# A nanobody against MoaB: side chains along a strand and a helix

The nanobody in this study covers a patch of the molybdopterin biosynthesis enzyme MoaB, from a Chloroflexota bacterium, where a strand and a helix present hydrophobic side chains among charged ones, with a polar loop nearby. Nothing here is measured in a laboratory: both the structures and the effects of mutations are computed predictions.

Target sequence: MHKWKVLLIVLSDRISNNQFSDTAGEAIKNNLISNNFEVINKLIIPDEYDLLKDLLIKWSNKDLESANLILTIGGTGLSKRDITPQVTREVIDLEIPGLTEFMRMKGHDINPFSLLSRSIAGILNSTVIINLPGSLNGASESLVLVIDLLDHLLMQVNGKNDDVHIEPLL

Starting nanobody: QVQLVESGGGLVQPGGSLRLSCVDSRSISSNRQPNWYRQAPGKERELVAALFPFGITYYADSVKGRFTISRDNAKNTVYLQMRDLKPEDTAVYYCNLVLTEAGVLDPWGQGTQVTVSS

This is the structural model for those sequences.
């Protein structure tokens, strides 16, 4: 059975300086493995614009060992150091606004501050990029909300559902 | 047992150069993120350089253009080439090969002292 290749990028100045352990990234990794995804790497980086941009571009490049899905964890808040959505918007070819809108609205039912998240989702080449919040609960709850859609989404993006029995996404 | 051994430090005049080495007894895999840190007296340890897959690098603003991180997989060695050294670069330098898949860092080594004095 084919497994989608997932890259995790954890953005945290404090984790990168070895001040905290990465509980959110590890929880996301375990959830993905339990749902038959292959986590091919997890990178831990400071909240740095050009670094994230270079990583998103390189890991979506089909000429390299690339990922089908990139999940970013962190950098989606309102502070000056929260740069993940701006970088993501700069590099994607297409935005998938409904995914992160759904995460914010359903997250609001649990935590009203979910509406302040600036997470986005989009497509670069054949790679889907989704921003997750940096907190353990925020990241885990957001993934649970969308994880059942990911197989179909990745099939559409990679042209693996061009047979006559699959309806197009709207 | 994993042991990271830093070397190459020393006393150097401002404007000088040093190349630090970090040797791992195990093969450096793509699942490890080689990082260089430094800790000056009375300050917190800070990340100064990191090497990611596909040759992507990170440098702290204070060292950009002067420091270069690299690795030689045949020698299981990570390097930090430091040029145009300044007194503010005086610190103990540490490497760490972040095992990113498990979210666990290797234990810190003893580091190597770099002293830049006029």
């Amino acid at each position: 059975m084919h497994k989608w290749k997932v890259l995790l990028i954890v953005l945290s100045d404090r984790i990168s300086n070895n001040q905290f352990s990465d509980t959110a990234g590890e929880a996301i990794k375990n959830n993905l493995i339990s749902n038959n995804f292959e986590v091919i790497n997890k990178l831990i980086i400071p909240d740095e614009y050009d670094l994230l941009k270079d990583l998103l571009i390189k890991w979506s490049n089909k000429d390299l060992e690339s990922a089908n899905l990139i999940l970013t964890i962190g950098g989606t808040g309102l502070s000056k150091r929260d740069i993940t959505p701006q970088v993501t918007r700069e590099v994607i070819d297409l935005e998938i606004p409904g995914l992160t809108e759904f995460m914010r609205m359903k997250g609001h039912d649990i935590n009203p501050f979910s509406l302040l998240s600036r997470s986005i989702a989009g497509i670069l080449n054949s790679t889907v990029i989704i921003n997750l919040p940096g907190s353990l609960n925020g990241a885990s709850e957001s993934l649970v909300l969308v994880i059942d859609l990911l197989d179909h989404l990745l099939m559409q993006v990679n042209g693996k559902n061009d047979d006559v029995h699959i309806e197009p996404l709207l | 047992q994993v042991q990271l051994v830093e070397s190459g430090g020393g006393l150097v005049q401002p404007g000088g150069s040093l190349r630090l080495s970090c040797v791992d007894s195990r093969s450096i895999s793509s699942n490890r993120q080689p990082n260089w840190y430094r800790q000056a007296p009375g300050k917190e340890r800070e990340l100064v350089a990191a090497l990611f897959p596909f040759g992507i690098t990170y440098y702290a603003d204070s060292v950009k253009g002067r420091f270069t991180i690299s690795r030689d997989n045949a020698k299981n060695t990570v390097y930090l080439q430091m040029r145009d050294l300044k007194p503010e670069d005086t610190a103990v330098y540490y490497c760490n090969l972040v095992l990113t898949e498990a979210g666990v860092l290797d234990p810190w080594g003893q580091g190597t002292q770099v002293t830049v004095s006029s």

Residues are numbered sequentially along each chain, without an antibody scheme. At the outset, the binder's second complementarity-determining region, CDR2, lies against the target's strand and helix. CDR1 and CDR3 form hydrogen bonds to the strand, and the framework meets target residues Ser16 to Gln19. Each mutant is compared with the parent sequence, meaning the best design up to that point.

## The helix face and the strand edge

The first mutant changes asparagine 31 to leucine and isoleucine 56 to valine, and predicted binding increases. In CDR1, Asn31 only grazes target Ile40 and Asn41, and Leu31 has no consistent partner. In CDR2, Val56 is one carbon smaller than isoleucine but rests on the same target helix residues, Asp54, Leu55 and Lys58. These contacts do not explain the gain. Both mutations enter the parent sequence.

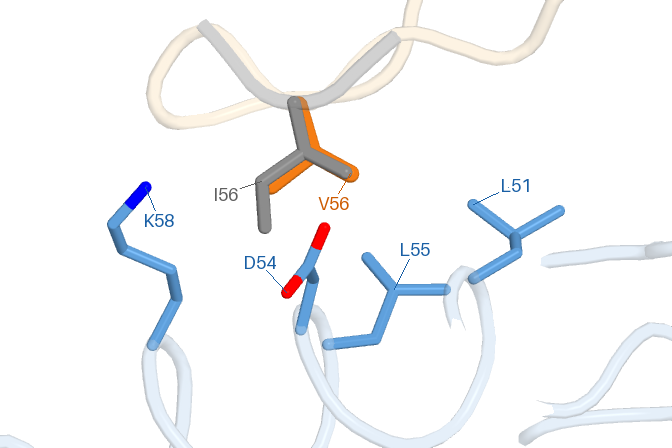
Isoleucine 56 to valine, with the old side chain in gray, the new one in orange, and target Leu51, Asp54, Leu55 and Lys58 in blue. In every panel, a dashed line is a polar contact in that particular model; the text counts only contacts that most of the models share.

With arginine 32 to tyrosine and threonine 100 to valine, predicted recognition of MoaB is poorer. Neither residue at CDR1 position 32 engages the target steadily. In CDR3, Thr100 has no stable contact in this parent, whereas Val100 lies against target Asn41 and Lys42. Added packing does not account for a loss, and the pair is set aside.

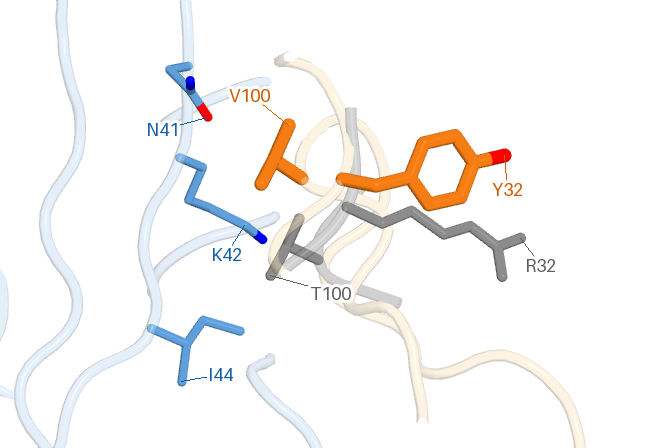
Threonine 100 to valine and arginine 32 to tyrosine, with target Asn41, Lys42 and Ile44.

Returning valine 56 to isoleucine while changing threonine 100 to aspartate gives a binder expected to hold the target less firmly. Ile56 touches the same three helix residues as valine, and Asp100 gains a salt bridge to target Lys29. That ion pair may not repay the cost of stripping water from a carboxylate, or valine may simply fit the helix better. The parent is unchanged.

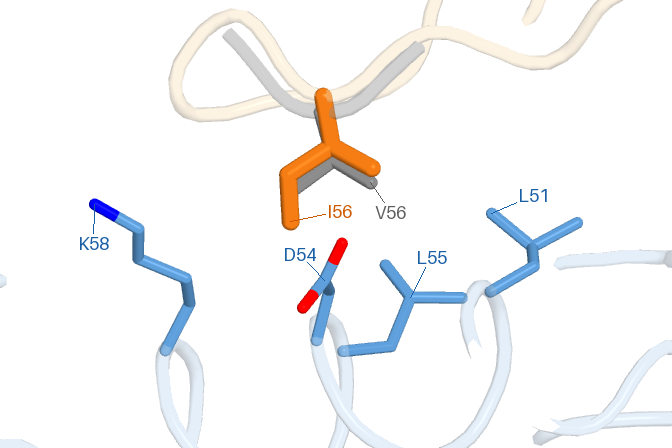
Valine 56 to isoleucine, beside target Leu51, Asp54, Leu55 and Lys58.

For valine 56 to alanine with alanine 102 to glutamate, the computed verdict is a severely impaired binder. The mutant cannot be placed reliably on the target, so its contacts are unknown. Alanine plausibly gives up much of valine's helix packing, while glutamate brings a negative charge to a CDR3 position that brushes target Glu26. Neither is kept.

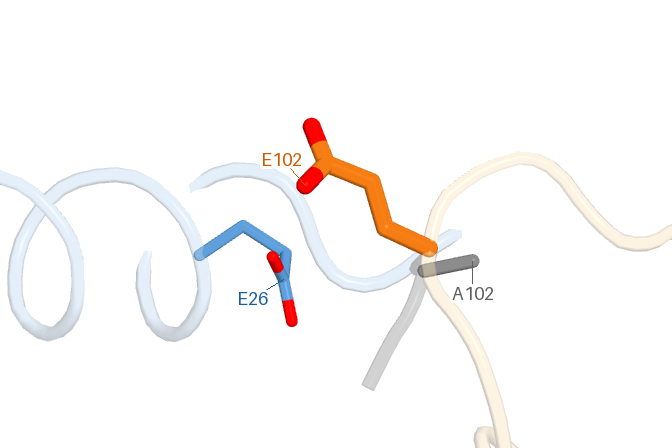
Alanine 102 to glutamate near target Glu26, with the mutant superimposed on the parent's pose.

## CDR2 aromatics and the CDR3 loop

Against the parent, phenylalanine 52 to leucine with leucine 105 to tyrosine is predicted to bind far more weakly. In CDR2, Leu52 retains the ring's contacts with target Ile45, Leu51 and Leu55 and adds Leu43. In CDR3, Tyr105 loses the packing that leucine makes on target Asn18, Gln19 and Phe20. That loss is the more visible suspect, although this discarded mutant cannot separate the two effects.

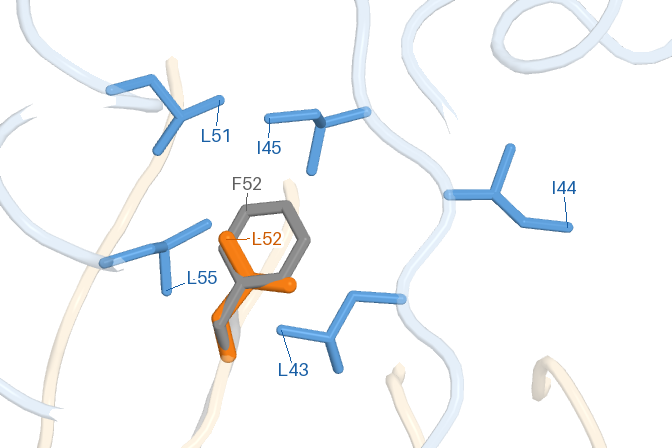
Phenylalanine 52 to leucine, among target Leu43, Ile44, Ile45, Leu51 and Leu55.

Glutamine 33 to tryptophan with glycine 103 to tyrosine brings a large decrease in predicted binding. In the parent, Gln33 of CDR1 hydrogen-bonds to the backbone of target Ile44, and Gly103 of CDR3 makes a backbone hydrogen bond to target Ser21. Bulky rings could disrupt either arrangement, but no dependable complex emerges to show how. The parent stands.

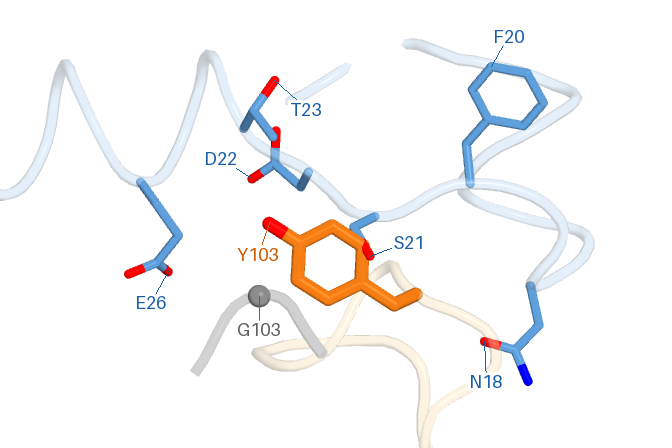
Glycine 103 to tyrosine, overlaid on the parent's pose near target Phe20, Ser21, Asp22 and Thr23.

In the mutant carrying tyrosine 58 to methionine and leucine 105 to glutamine, modelled recognition is poorer. Met58 in CDR2 keeps target Pro46 and Leu51 but loses Glu48, and Gln105 lets go of the target loop. The binder shifts, bringing framework Tyr37 against target Ser16 and framework Leu47 against target Ser16 and Asn17. This new packing apparently fails to compensate, and the mutant is dropped.

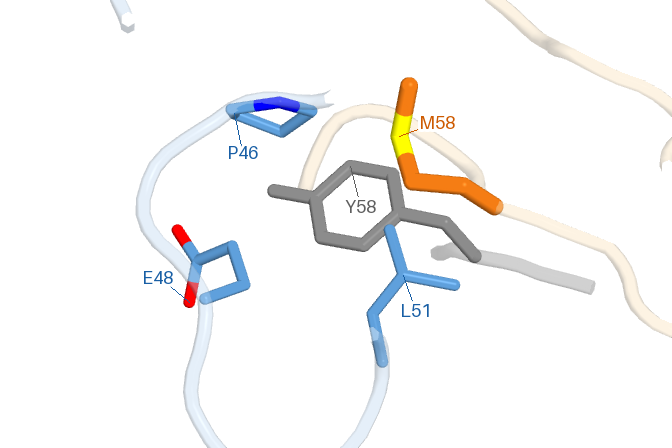
Tyrosine 58 to methionine, with target Pro46, Glu48 and Leu51.

With phenylalanine 54 to methionine and alanine 102 to serine, the binder is expected to hold about as firmly as before. Met54 in CDR2 preserves packing on target Lys58, Trp59 and Leu64, loses Glu65 and adds a backbone hydrogen bond to Lys58. Ser102 skims target Glu26, as alanine does, and also Lys29. A flexible hydrophobic chain seems able to replace the ring, but without a gain the parent is retained.

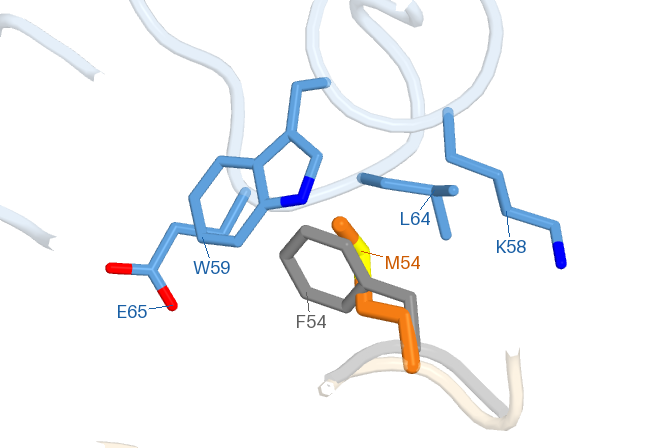
Phenylalanine 54 to methionine, beside target Lys58, Trp59, Leu64 and Glu65.

Threonine 57 to serine with leucine 105 to valine yields, by prediction, an impaired binder. CDR2 position 57 has only glancing contact with target Leu51 in either form. The shorter Val105 reaches target Asn18 but no longer Gln19 or Phe20, which may outweigh new packing of binder Thr100 on target Lys42. Neither mutation is adopted.

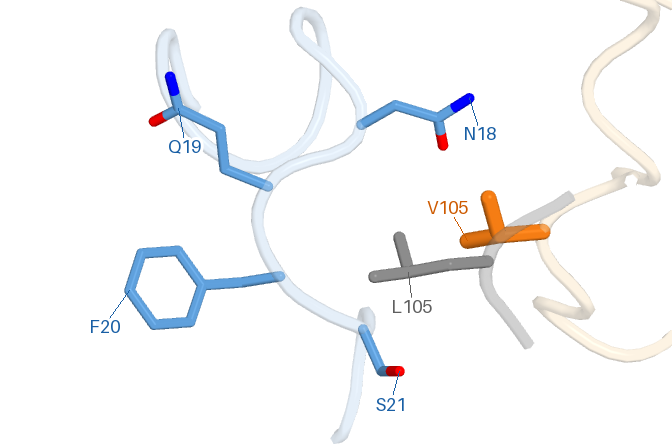
Leucine 105 to valine, with target Asn18, Gln19, Phe20 and Ser21.

Compared with the parent, phenylalanine 52 to asparagine with valine 104 to alanine has far weaker predicted binding. The mutant finds no reliable docking position and is discarded. Val104 in CDR3 hardly reaches target Ser21, whereas Phe52 covers target Ile45, Leu51 and Leu55. A small polar amide facing that hydrophobic cluster is the likelier cause.

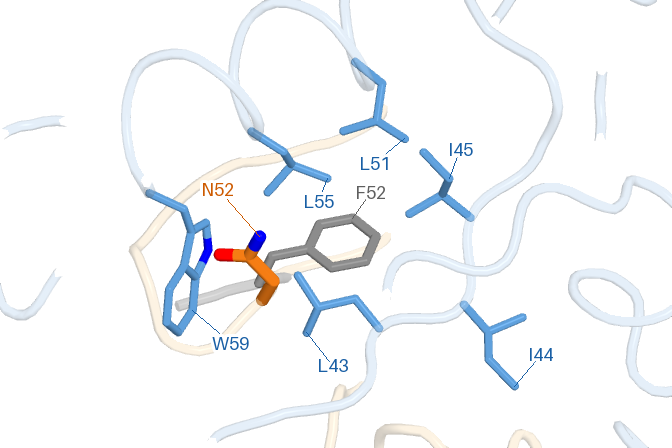
Phenylalanine 52 to asparagine, superimposed on the parent's pose near target Leu43, Ile45, Leu51 and Leu55.

Threonine 57 to serine with valine 104 to threonine produces essentially no change in predicted binding. The two positions keep their faint contacts with target Leu51 and Ser21, respectively, and the parent stays. Because Ser57 is tolerated here, the loss in its earlier pairing probably stems from Val105.

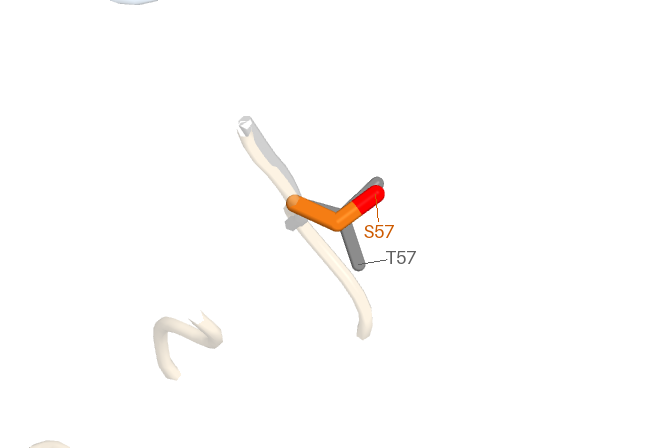
Threonine 57 to serine, with no target residue near enough to draw.

## Around the target strand

With proline 53 to serine and threonine 100 to aspartate, predicted recognition is far poorer. Ser53 in CDR2 still rests on target Trp59, while Asp100, replacing a disengaged threonine, merely brushes target Glu26 and Lys42. The contacts leave so large a loss unexplained. Both mutants containing Asp100 are rejected, which casts suspicion on the charge, though neither isolates it.

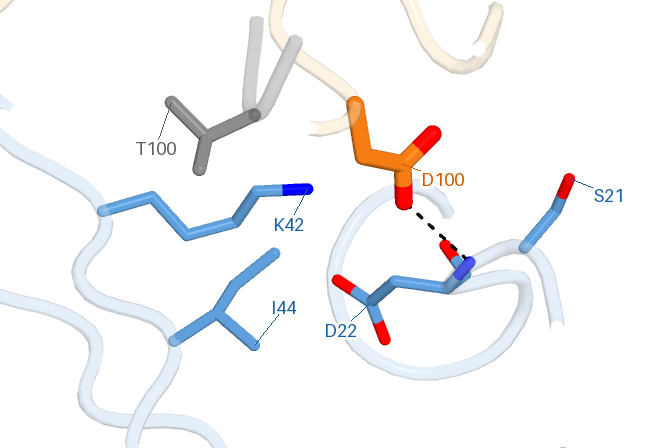
Threonine 100 to aspartate, with target Ser21, Asp22, Lys42 and Ile44.

With proline 34 to arginine and valine 104 to proline, the binder is predicted to hold MoaB far more firmly. CDR1 position 34 has no lasting target contact before or after, and Pro104 gives up valine's slight touch on target Ser21. The gains lie elsewhere: binder Leu31 and Thr100 form backbone hydrogen bonds to target Asn41 and Lys29, respectively, and binder Val98 settles against target Lys42. Proline restricts the backbone, so removing one and adding another may reshape the loops and bring their neighbours into place. This mutant becomes the parent sequence.

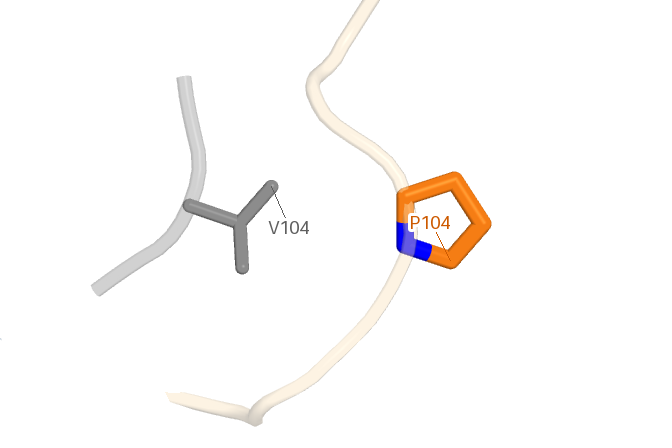
Valine 104 to proline, with the earlier binder overlaid on the mutant's pose and no target residue close enough to draw.

For glutamine 33 to leucine with leucine 99 to glutamate, the prediction is a severely impaired binder, with no trustworthy bound arrangement. Leucine's side chain cannot reproduce the hydrogen bond from Gln33 to the backbone of target Ile44. Glutamate adds charge at a CDR3 position that only grazes target Lys42. Both replacements of Gln33 accompany large losses, suggesting that its bond matters, and the parent is kept.

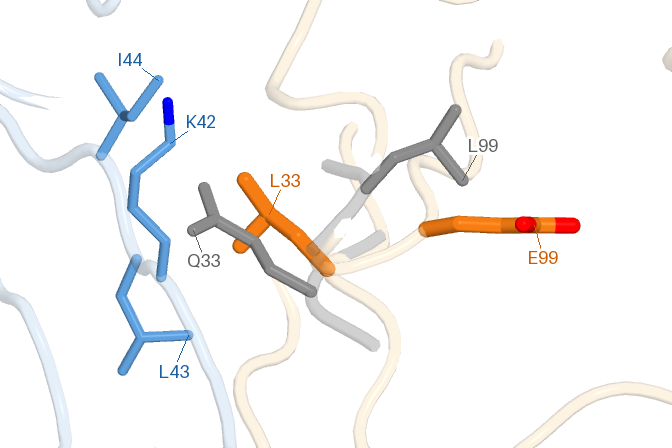
Glutamine 33 to leucine and leucine 99 to glutamate, with target Lys42, Leu43 and Ile44.

## The hydrophobic patch and its rim

Relative to the parent, phenylalanine 52 to leucine with alanine 102 to valine is about equivalent in predicted binding. Leu52 keeps target Leu43 and Leu55 but loses Ile45 and Leu51. Val102 lightly touches target Asn30 and Ile33 as well as Lys29, while binder Pro53 and Thr100 gain packing on target Leu43 and Lys42, respectively. The mutant is not adopted, but its tolerance of Leu52 points toward Tyr105 in the earlier loss, with the caveat that the parents differ.

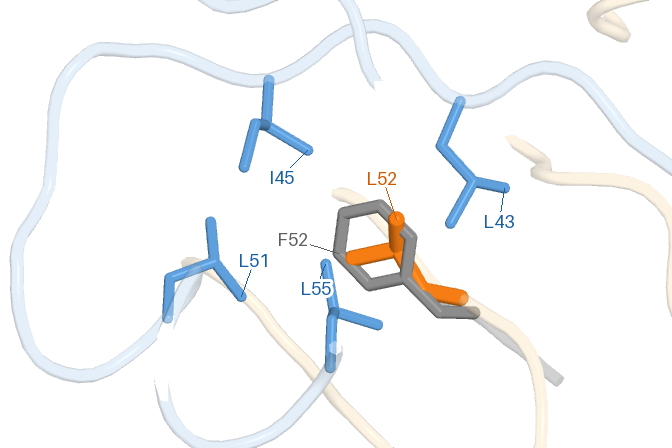
Phenylalanine 52 to leucine, with target Leu43, Ile45, Leu51 and Leu55.

Phenylalanine 52 to valine with valine 98 to asparagine sharply decreases predicted binding and leaves the binder's placement uncertain. Valine may be too short to span the four hydrophobic target residues under Phe52. In CDR3, asparagine puts a polar group where Val98 meets target Lys42 and Ile44. Either could be responsible, and neither is carried forward.

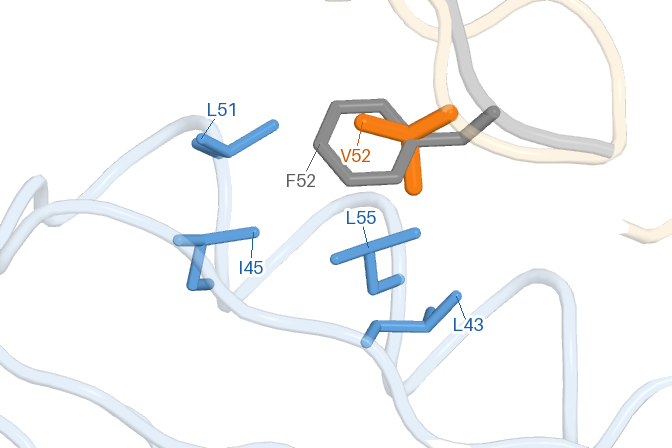
Phenylalanine 52 to valine, beside target Leu43, Ile45, Leu51 and Leu55.

In the mutant with proline 53 to glycine and threonine 100 to valine, predicted recognition is better. Gly53 gives up contact with target Trp59, while binder Leu31 now lies against that residue and target Glu65. Binder Arg32 gains a hydrogen bond to the backbone of target Ile40. Val100 preserves threonine's backbone hydrogen bond to target Lys29 and its packing on Val39 and Asn41. Removing the proline ring may make room for CDR1, though valine may also help in this setting, despite its earlier appearance in a predicted loss alongside Tyr32. Both mutations join the parent sequence.

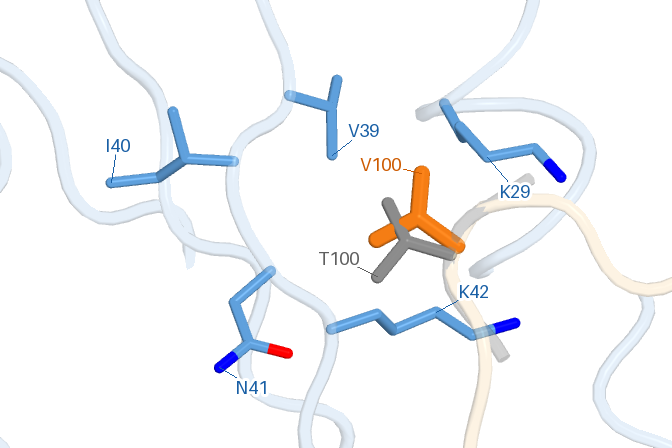
Threonine 100 to valine, with target Lys29, Val39, Ile40, Asn41 and Lys42.

With phenylalanine 54 to tyrosine and tyrosine 58 to glycine, the binder is expected to hold far less firmly. Tyr54 leaves the patch around target Trp59 and hydrogen-bonds to target Asp50 and Asp54. Gly58 loses target Pro46 and Leu51, only skimming Lys58 and Leu64, and binder Leu31, Arg32 and Leu47 each lose a contact. The new partners suggest that the binder is reseated, whether by the added hydroxyl, the missing ring or both. The parent is retained.

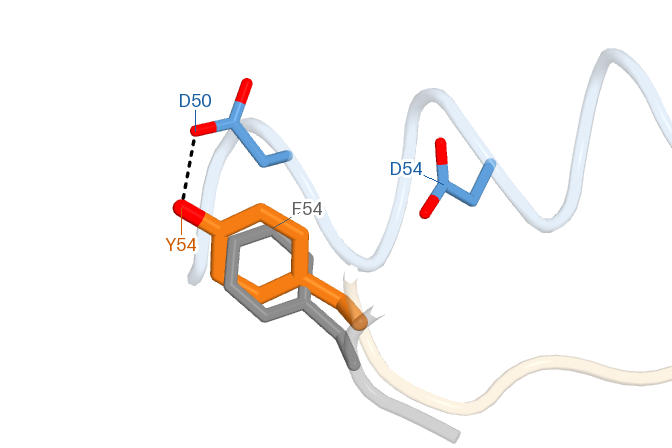
Phenylalanine 54 to tyrosine near target Asp50 and Asp54, with the parent overlaid on the mutant's pose.

## The interface as a whole

The best design carries Leu31, Arg34, Gly53, Val56, Val100 and Pro104. Its interface is modelled with confidence, and its predicted binding is far better than that of the starting nanobody.

Final sequence: QVQLVESGGGLVQPGGSLRLSCVDSRSISSLRQRNWYRQAPGKERELVAALFGFGVTYYADSVKGRFTISRDNAKNTVYLQMRDLKPEDTAVYYCNLVLVEAGPLDPWGQGTQVTVSS

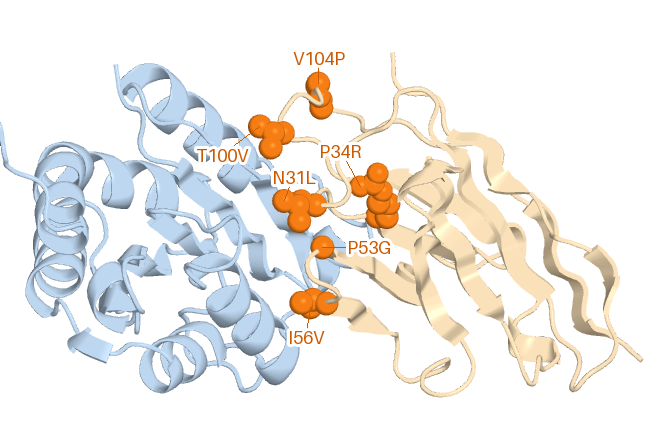
The final complex, with MoaB in pale blue, the nanobody in pale orange and side chains that differ from the start as orange spheres.

The predictions favor hydrophobic coverage of the target's strand and helix by CDR2. Binder position 52 suits phenylalanine, with leucine tolerated in one setting, and position 54 suits phenylalanine or methionine against target Trp59 and Leu64. Binder Val56 and Tyr58 extend this cover toward target Leu55 and Pro46.

Along the strand, they favor hydrogen bonds involving backbone atoms, made by binder Leu31, Arg32 and Gln33, beside compact nonpolar side chains at 98 and 100. Framework Tyr37, Glu44, Leu47 and Trp108 hold the target's polar segment from Ser16 to Gln19. Binder Arg34, Gly53 and Pro104 lack steady target contacts and may act through loop shape.

The predictions argue against short or polar residues at binder position 52, aspartate at 100, and trimming 56 to alanine or 58 to glycine. They also discourage replacing Gln33 or Leu105, although the latter's loop contact is absent from the final complex. Since every mutation is tested with a partner, these preferences remain inferences, firmest where several mutants agree.